Q: The target is a protease inhibitor I42 family protein from Ferruginibacter: MPSVTLSVNEKKELRFPGLGTAGYRWKCNLDDETKVKVERQLDDKPMKQNTVGASNDEIFTLTALKKGTVHATFIQYRNWEPESSAIKKMGYTIEIF

The starting binder is a nanobody, numbered sequentially along its chain: EVQLQASGGGLVQAGGSLRLSCAASGSTSSIRAMAWYRQSPGKERELVAKSYKGRTKYADSVKGRFTISNDAAKNTVDLQMNSLKPEDTAVYYCNAEVWIPDEYPTGPTDVWGQGTQVTVSS

Predicted complex (target, then binder):
Amino acid sequence: MPSVTLSVNEKKELRFPGLGTAGYRWKCNLDDETKVKVERQLDDKPMKQNTVGASNDEIFTLTALKKGTVHATFIQYRNWEPESSAIKKMGYTIEIF
Amino acid sequence: EVQLQASGGGLVQAGGSLRLSCAASGSTSSIRAMAWYRQSPGKERELVAKSYKGRTKYADSVKGRFTISNDAAKNTVDLQMNSLKPEDTAVYYCNAEVWIPDEYPTGPTDVWGQGTQVTVSS
């Protein structure tokens, strides 16, 4: 599981390829929300290159709040389906100094 | 890309000392952090020590005995191991957190050196 290393108050962006036109979205599950703040947004920059059916990237901004270790799981799924049906999963260990 | 070369392992008696060294080469400006991990037979790989922006973390089992040091000019990270115990016997791996901005998900990935065996006899 790859690591993401941060100092307290540091921000880091993780960018995921989107499939929003097919109903998929990325979700971040944390084992400790007191140490890391996570904010999701769509990247609107690819829209100037869009063809019909193209999907925007999804950007997750991690903000370190407290020292420690947090495990993050990113899943790509349709929110009307169970999380176990996710088509992709990515795990990170967030180390906060 | 980034390559890591670890050295300095060996056989040492309990109470002894050993110094591991890890040198990074290639696209070293992409390295965000360097660390030492270890793996004993039948156990999962565990973090031993990590260095980031002048700060360090250690596994509880090695605090006060091990010291990680980073030389950014030489792209090296060393692990000084003092007061070694038989339970420190493991394969030690150097690790670098590397940022690859043009691959998705964009963000850090791990690069691993080859392991170096440390054996501590009683």
């Amino acid at each position: 599981m790859p690591s993401v290393t941060l100092s307290v108050n540091e921000k880091k962006e993780l960018r995921f390829p989107g499939l929003g036109t097919a109903g998929y979205r990325w979700k971040c599950n944390l084992d400790d929300e007191t140490k890391v703040k996570v904010e999701r947004q769509l990247d609107d920059k690819p829209m100037k290159q869009n063809t019909v059916g193209a999907s925007n990237d999804e950007i997750f901004t991690l903000t370190a709040l407290k020292k420690g270790t947090v495990h993050a799981t990113f899943i790509q799924y349709r929110n009307w389906e169970p999380e176990s049906s996710a088509i992709k999963k990515m795990g990170y260990t967030i180390e906060i100094f | 890309e980034v390559q890591l070369q670890a050295s300095g392992g060996g056989l040492v008696q309990a109470g002894g000392s050993l110094r591991l060294s890890c040198a990074a080469s290639g696209s070293t400006s992409s390295i965000r952090a360097m660390a030492w991990y270890r793996q004993s037979p039948g156990k999962e790989r565990e973090l031993v020590a990590k260095s980031y922006k002048g700060r360090t973390k250690y596994a509880d089992s090695v605090k006060g005995r091990f010291t990680i040091s980073n030389d950014a000019a030489k792209n090296t990270v060393d692990l000084q191991m003092n007061s070694l115990k038989p339970e420190d016997t493991a394969v030690y791996y150097c690790n670098a957190e590397v940022w690859i901005p043009d691959e998705y998900p964009t963000g850090p990935t791990d690069v691993w050196g080859q392991g170096t065996q440390v054996t501590v006899s009683s």

A: None of these binders has been made or tested, so all structures and outcomes are predictions.

Q: The binder's Arg32 bonds to target Thr5's backbone and pairs with Glu10, but lies against the positive Lys12. Its Tyr104 rests on target Pro17. True or false: the replacements Arg32Gln and Tyr104Gly change binding very little.

A: False; predicted binding improves, and this becomes the parent, the design that further replacements build on. Both new residues only graze the target, but binder Tyr52 and Glu97 now engage target Lys12. Removing a competing positive charge may free that lysine, though neither replacement is assessed alone.

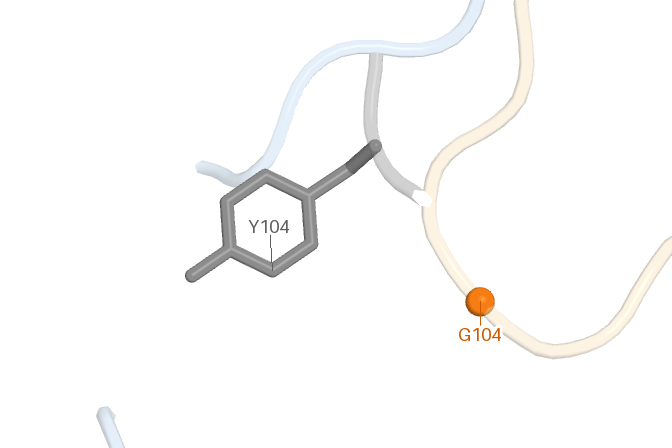
Tyr104Gly, with the old binder laid onto the new pose; close-ups show old side chains gray, new ones orange and any target residues blue. The close-ups each come from a single predicted structure, whose polar contacts are dashed; the text follows the consensus of the predictions, so the two can differ.

Q: Binder Pro105 sits on target Pro17, and binder Asp110 on target Pro2. Does Pro105Ser with Asp110Thr weaken the hold?

A: Yes, the modelled hold is reduced, so the parent stays. Ser105 and Thr110 make only glancing contact, and binder Pro108 leaves target Ser3. Losing a rigid proline may loosen the CDR3 loop.

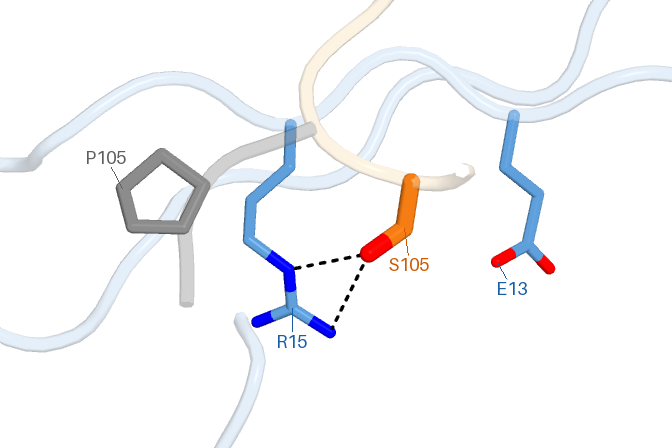
Pro105Ser near target Glu13 and Arg15, with the old binder laid onto the new pose.

Q: Binder Glu97 hydrogen-bonds to target Ser3 and Thr5, touches Val4 and pairs with Lys12; binder Asp102 has no lasting contact. After Glu97Asp and Asp102Asn, how well does the design bind?

A: Probably far less well than the parent. Asp97 still meets target Ser3 and Thr5 but loses the Lys12 salt bridge and the Ser3 hydrogen bond. Aspartate keeps the charge and is one carbon shorter, which suggests that reach matters.

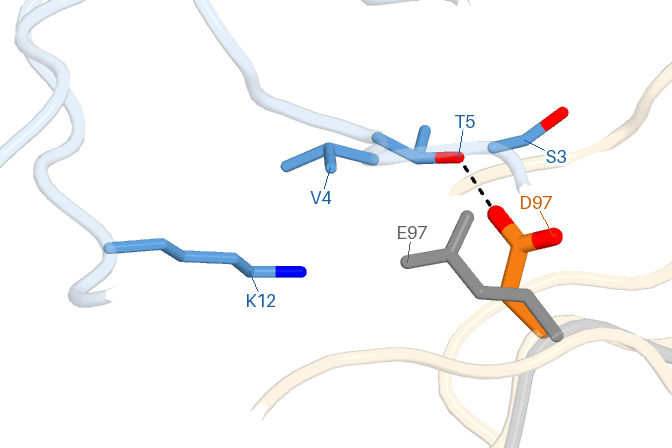
Glu97Asp beside target Ser3, Val4, Thr5 and Lys12.

Q: Binder Tyr52 lies against target Thr5, Leu6 and Phe97 and bonds to Glu10, Lys12 and the Thr5 backbone. Binder Gly104 skims target Arg15 and Asp57. Should Tyr52Glu with Gly104Ser go into affinity maturation?

A: No; the pair is predicted to undermine binding severely. No reliable pose emerges, so new contacts are unknown. Swapping an aromatic ring for a negative charge near target Glu10 is a plausible cause.

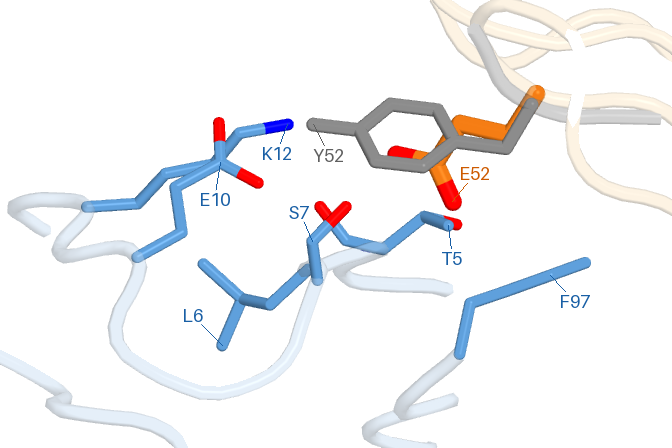
Tyr52Glu laid onto the parent's pose, near target Thr5, Glu10, Lys12 and Phe97.

Q: Binder Arg55 leans on target Phe97, while binder Gly104 hardly reaches the target. True or false: Arg55Tyr with Gly104Ser changes binding very little.

A: True, as computed, and the parent is kept. Tyr55 retains target Phe97 and adds Ser7, while Ser104 brushes target Pro17, which binder Pro105 releases. Serine seems tolerable here, pointing to Tyr52Glu as the previous design's problem.

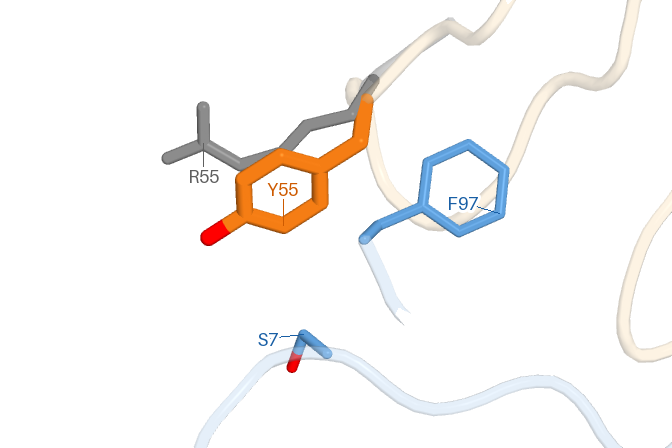
Arg55Tyr beside target Ser7 and Phe97.

Q: Binder Asp102 has no steady partner, and binder Asp110 touches target Pro2. Do Asp102Glu and Asp110Glu reduce the hold?

A: No, the predicted hold is about the same, and the parent stays. Glu102 remains unengaged, while Glu110 touches target Met1 and Pro2 and bonds to the Met1 backbone. Chain ends are often mobile, so those contacts may be worth little.

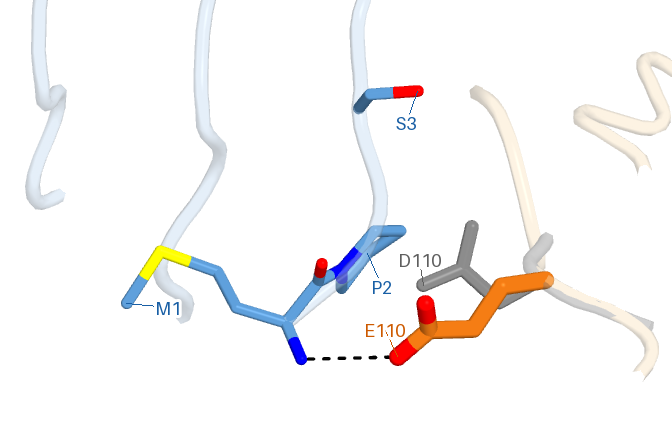
Asp110Glu beside target Met1, Pro2 and Ser3.

Q: Binder Pro101 also lacks a steady partner. After Pro101Thr, together with Asp110Ala at the contact with target Pro2, how well does the design bind?

A: Probably better than before, and it becomes the parent. Thr101 makes no lasting contact and Ala110 only grazes target Pro2, so the contacts don't explain the gain or show which replacement provides it.

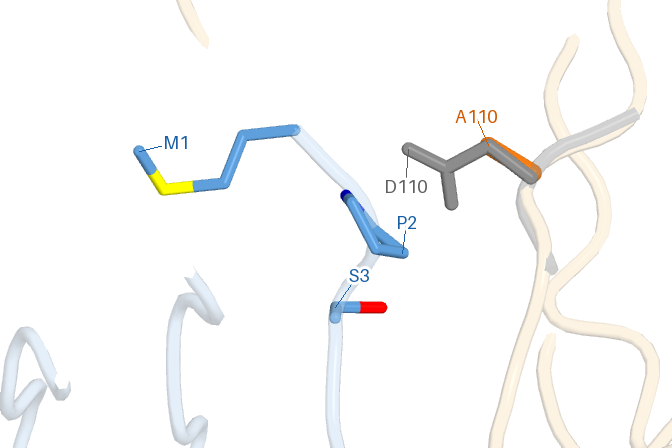
Asp110Ala beside target Met1, Pro2 and Ser3.

Q: Binder Tyr52 and Glu97 both engage target Thr5 and Lys12. Should Tyr52Arg with Glu97Ala be carried forward?

A: No; computed binding falls sharply, with no dependable pose. Alanine cannot supply glutamate's side-chain bonds, and arginine would bring positive charge near target Lys12, so either could contribute.

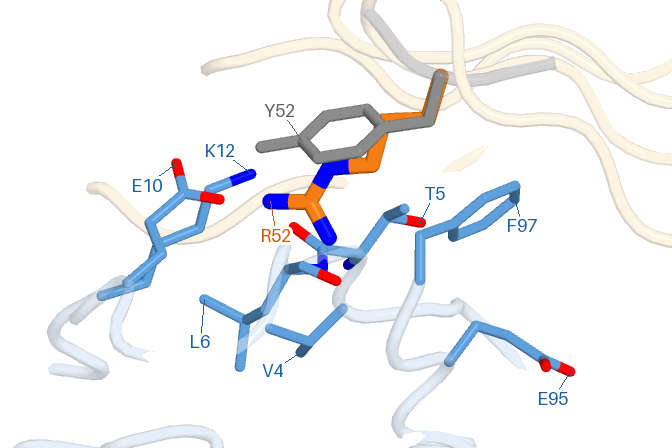
Tyr52Arg laid onto the parent's pose, near target Thr5, Glu10, Lys12 and Phe97.

Q: Binder Lys50 hydrogen-bonds to target Ser3 and Thr5 and, like binder Tyr52, touches target Phe97. True or false: Lys50Arg with Tyr52Asp changes binding very little.

A: False; predicted binding deteriorates greatly, and the binder docks differently. Arg50 pairs with target Glu10 but sits near Lys12, and Asp52 finds no steady partner. The original arrangement probably depends on one or both old side chains.

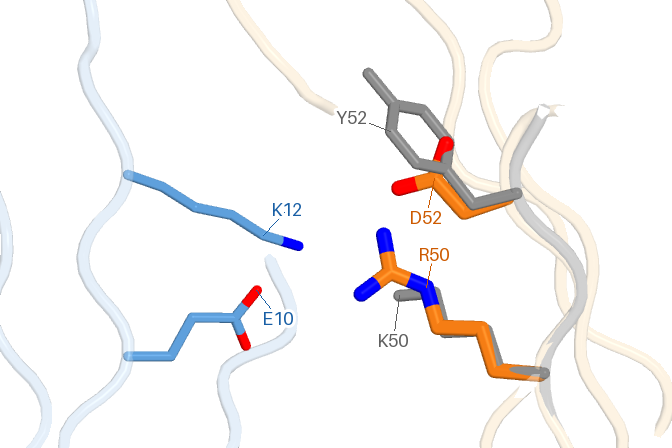
Tyr52Asp and Lys50Arg near target Glu10 and Lys12, with the old binder laid onto the new pose.

Q: Binder Ala33 touches target Thr5. Binder Lys57 bonds to target Gly68 and Thr69, pairs with Glu95 and rests on Phe97. Do Ala33Leu and Lys57Pro loosen the hold?

A: Yes, the modelled hold is much reduced. Pro57 keeps only target Phe97, having no charged tip for the polar partners. Leu33 still touches target Thr5 but may crowd binder Lys50, which loses its packing there and its bond to target Ser3.

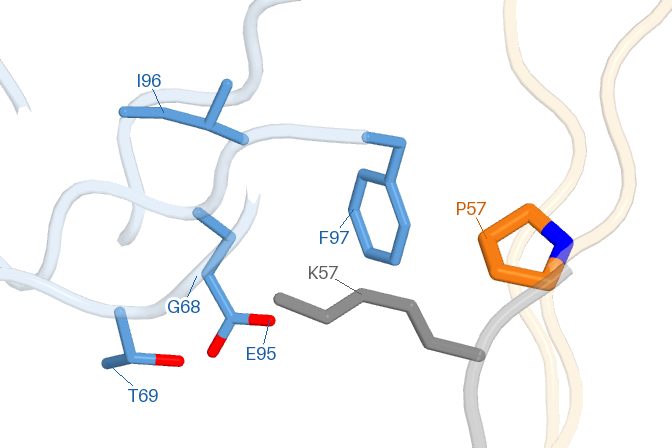
Lys57Pro beside target Gly68, Thr69, Glu95 and Phe97.

Q: Binder Arg55 lies on target Phe97 near Lys67, and binder Gly107 grazes target Leu14. After Arg55Lys and Gly107Leu, how well does the design bind?

A: Probably far less well. Leu107 nestles among target Leu14, Phe16, Met90 and Tyr92, but the pose is different and Lys55 has no stable contact. Reaching that hydrophobic patch may cost the fit elsewhere.

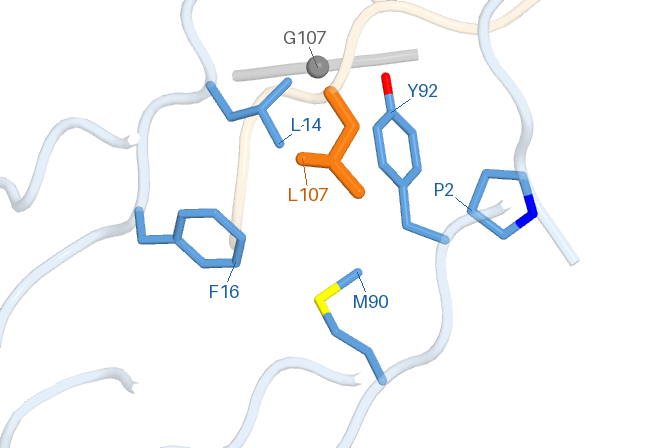
Gly107Leu among target Leu14, Phe16, Met90 and Tyr92.

Q: Binder Lys50 bonds to target Ser3 and Thr5, and binder Pro108 covers target Ser3, Val4 and Tyr92. Should Lys50Glu with Pro108Asp go into affinity maturation?

A: No; they are expected to undermine binding badly, and no trustworthy pose results. Reversing the lysine's charge and pressing a carboxylate against a largely nonpolar surface could each be costly.

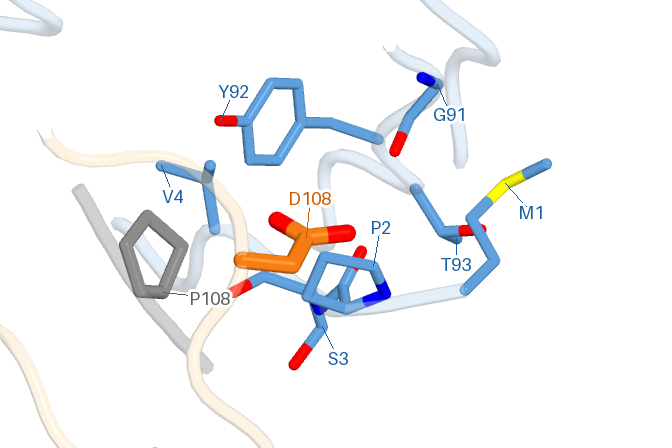
Pro108Asp laid onto the parent's pose, near target Ser3, Val4 and Tyr92.

Q: Binder Tyr52 spans target Thr5 to Ser7 and touches Phe97, which binder Thr56 just brushes. True or false: Tyr52Met with Thr56Ser changes binding very little.

A: False; computed binding deteriorates steeply. The binder sits differently, and neither new residue keeps steady contact. Methionine is hydrophobic, but probably cannot stand in for tyrosine's flat ring and hydroxyl.

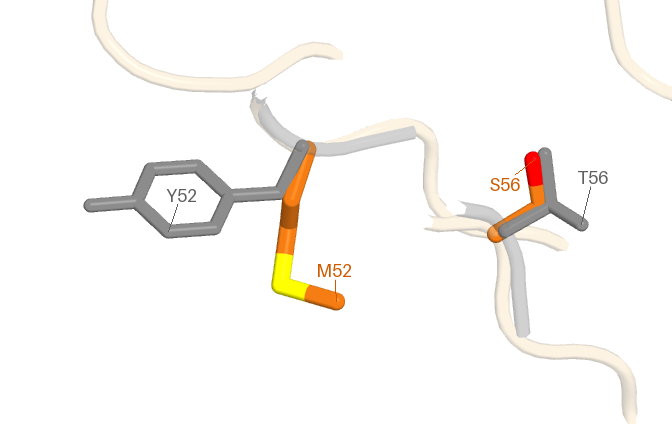
Tyr52Met and Thr56Ser, with the old binder laid onto the new pose.

Q: Binder Tyr52 and Arg55 both lean on target Phe97. Do Tyr52Ile and Arg55Leu reduce the hold?

A: Yes, the predicted hold is far weaker, with no convincing pose. Leucine would remove a like charge near target Lys67, but any relief may be outweighed by losing tyrosine's packing and hydrogen bonds.

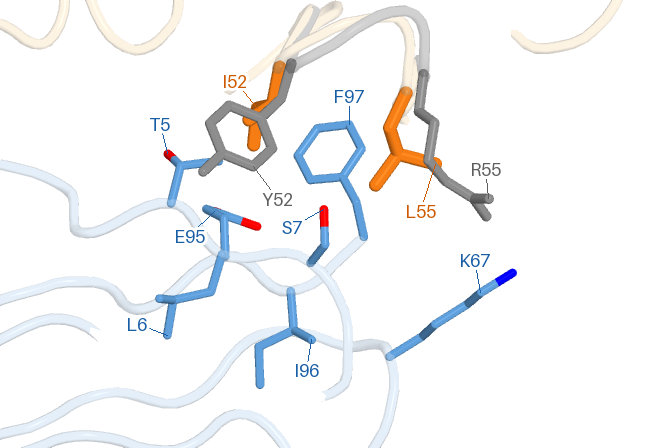
Tyr52Ile and Arg55Leu laid onto the parent's pose, near target Thr5, Lys67 and Phe97.

Q: Binder Pro108 rests on target Ser3, Val4 and Tyr92, and binder Ala110 skims target Pro2. After Pro108Ala and Ala110Ile, how well does the design bind?

A: Probably much less well. Ile110 settles against target Pro2, but Ala108 scarcely meets the target, and binder Lys50 loses its bond to target Ser3. The proline ring likely supplies both packing and loop shape, though isoleucine may share the blame.

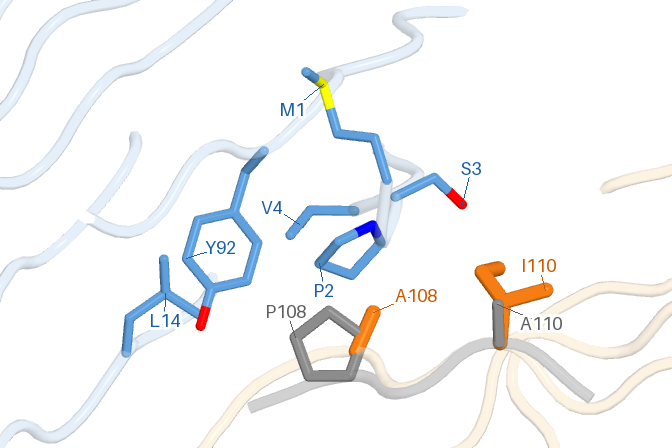
Pro108Ala and Ala110Ile beside target Pro2, Ser3, Val4 and Tyr92.

Q: Binder Tyr52 bonds to target Thr5, Glu10 and Lys12, and binder Thr106 pairs backbone to backbone with target Arg15. Should Tyr52Leu with Thr106Leu be carried forward?

A: No; modelled binding suffers greatly, and the pose is uncertain. Leucine could in principle keep a backbone bond, so the lost tyrosine is the likelier cause.

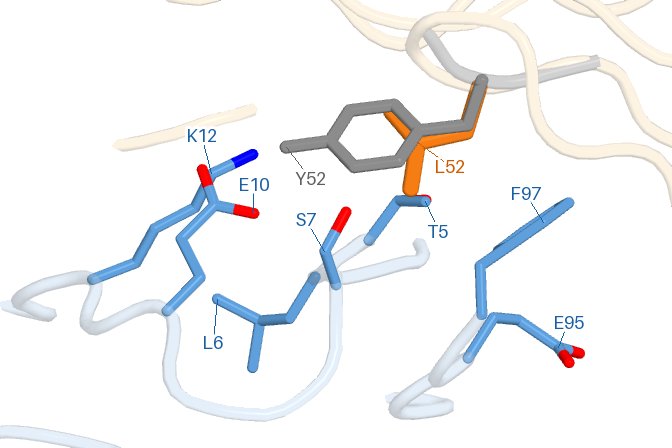
Tyr52Leu laid onto the parent's pose, near target Thr5, Glu10, Lys12 and Phe97.

Q: Binder Arg55 touches target Phe97, and binder Trp99 lies across target Val4, Lys12 and Leu14. True or false: Arg55Met with Trp99Tyr changes binding very little.

A: False; predicted binding deteriorates greatly. Neither new residue holds a steady contact, and the pose shifts, bringing binder Lys50 near the like-charged target Lys12. Tyrosine may be too small to cover tryptophan's patch, although Arg55Met could also matter.

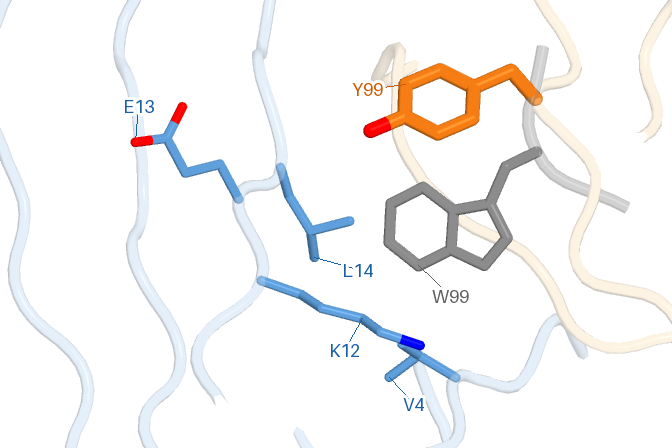
Trp99Tyr beside target Val4, Lys12, Glu13 and Leu14.

Q: Which design comes out best?

A: The one carrying Arg32Gln, Pro101Thr, Tyr104Gly and Asp110Ala, which has a confidently modelled interface and is predicted to bind far better than the start: EVQLQASGGGLVQAGGSLRLSCAASGSTSSIQAMAWYRQSPGKERELVAKSYKGRTKYADSVKGRFTISNDAAKNTVDLQMNSLKPEDTAVYYCNAEVWITDEGPTGPTAVWGQGTQVTVSS

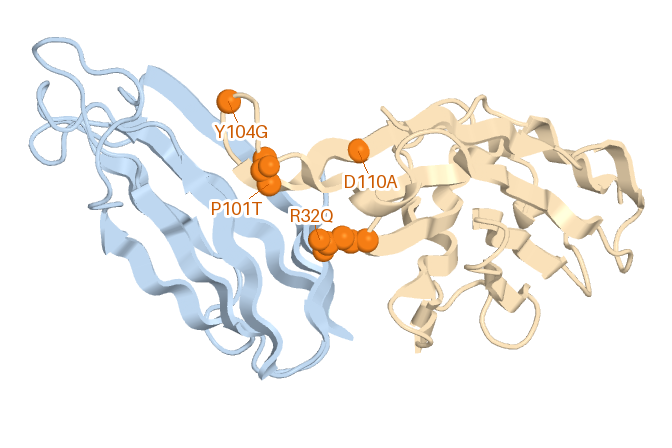
The final complex, with the target pale blue, the binder pale orange and side chains that differ from the start as orange spheres.

Q: What does this target want from a binder?

A: The predictions favor keeping the network around the target's Ser3 to Ser7 strand. On the binder, that means an aromatic ring with a hydroxyl at Tyr52, a long acid at Glu97 and an amine at Lys50. Around these, Lys57 supplies a positive partner for target Glu95, Trp99 a broad ring, and Pro108 and perhaps Pro105 rigid packing. Because replacements come in pairs, these roles are inferences, best supported for Tyr52.

They also favor a neutral residue at binder position 32, beside target Lys12, and small ones at 104 and 110, alongside Thr101. They disfavor replacing Tyr52 with charged or aliphatic side chains, shortening Glu97, and adding bulk at binder positions 33 or 107 at the expense of the established contacts.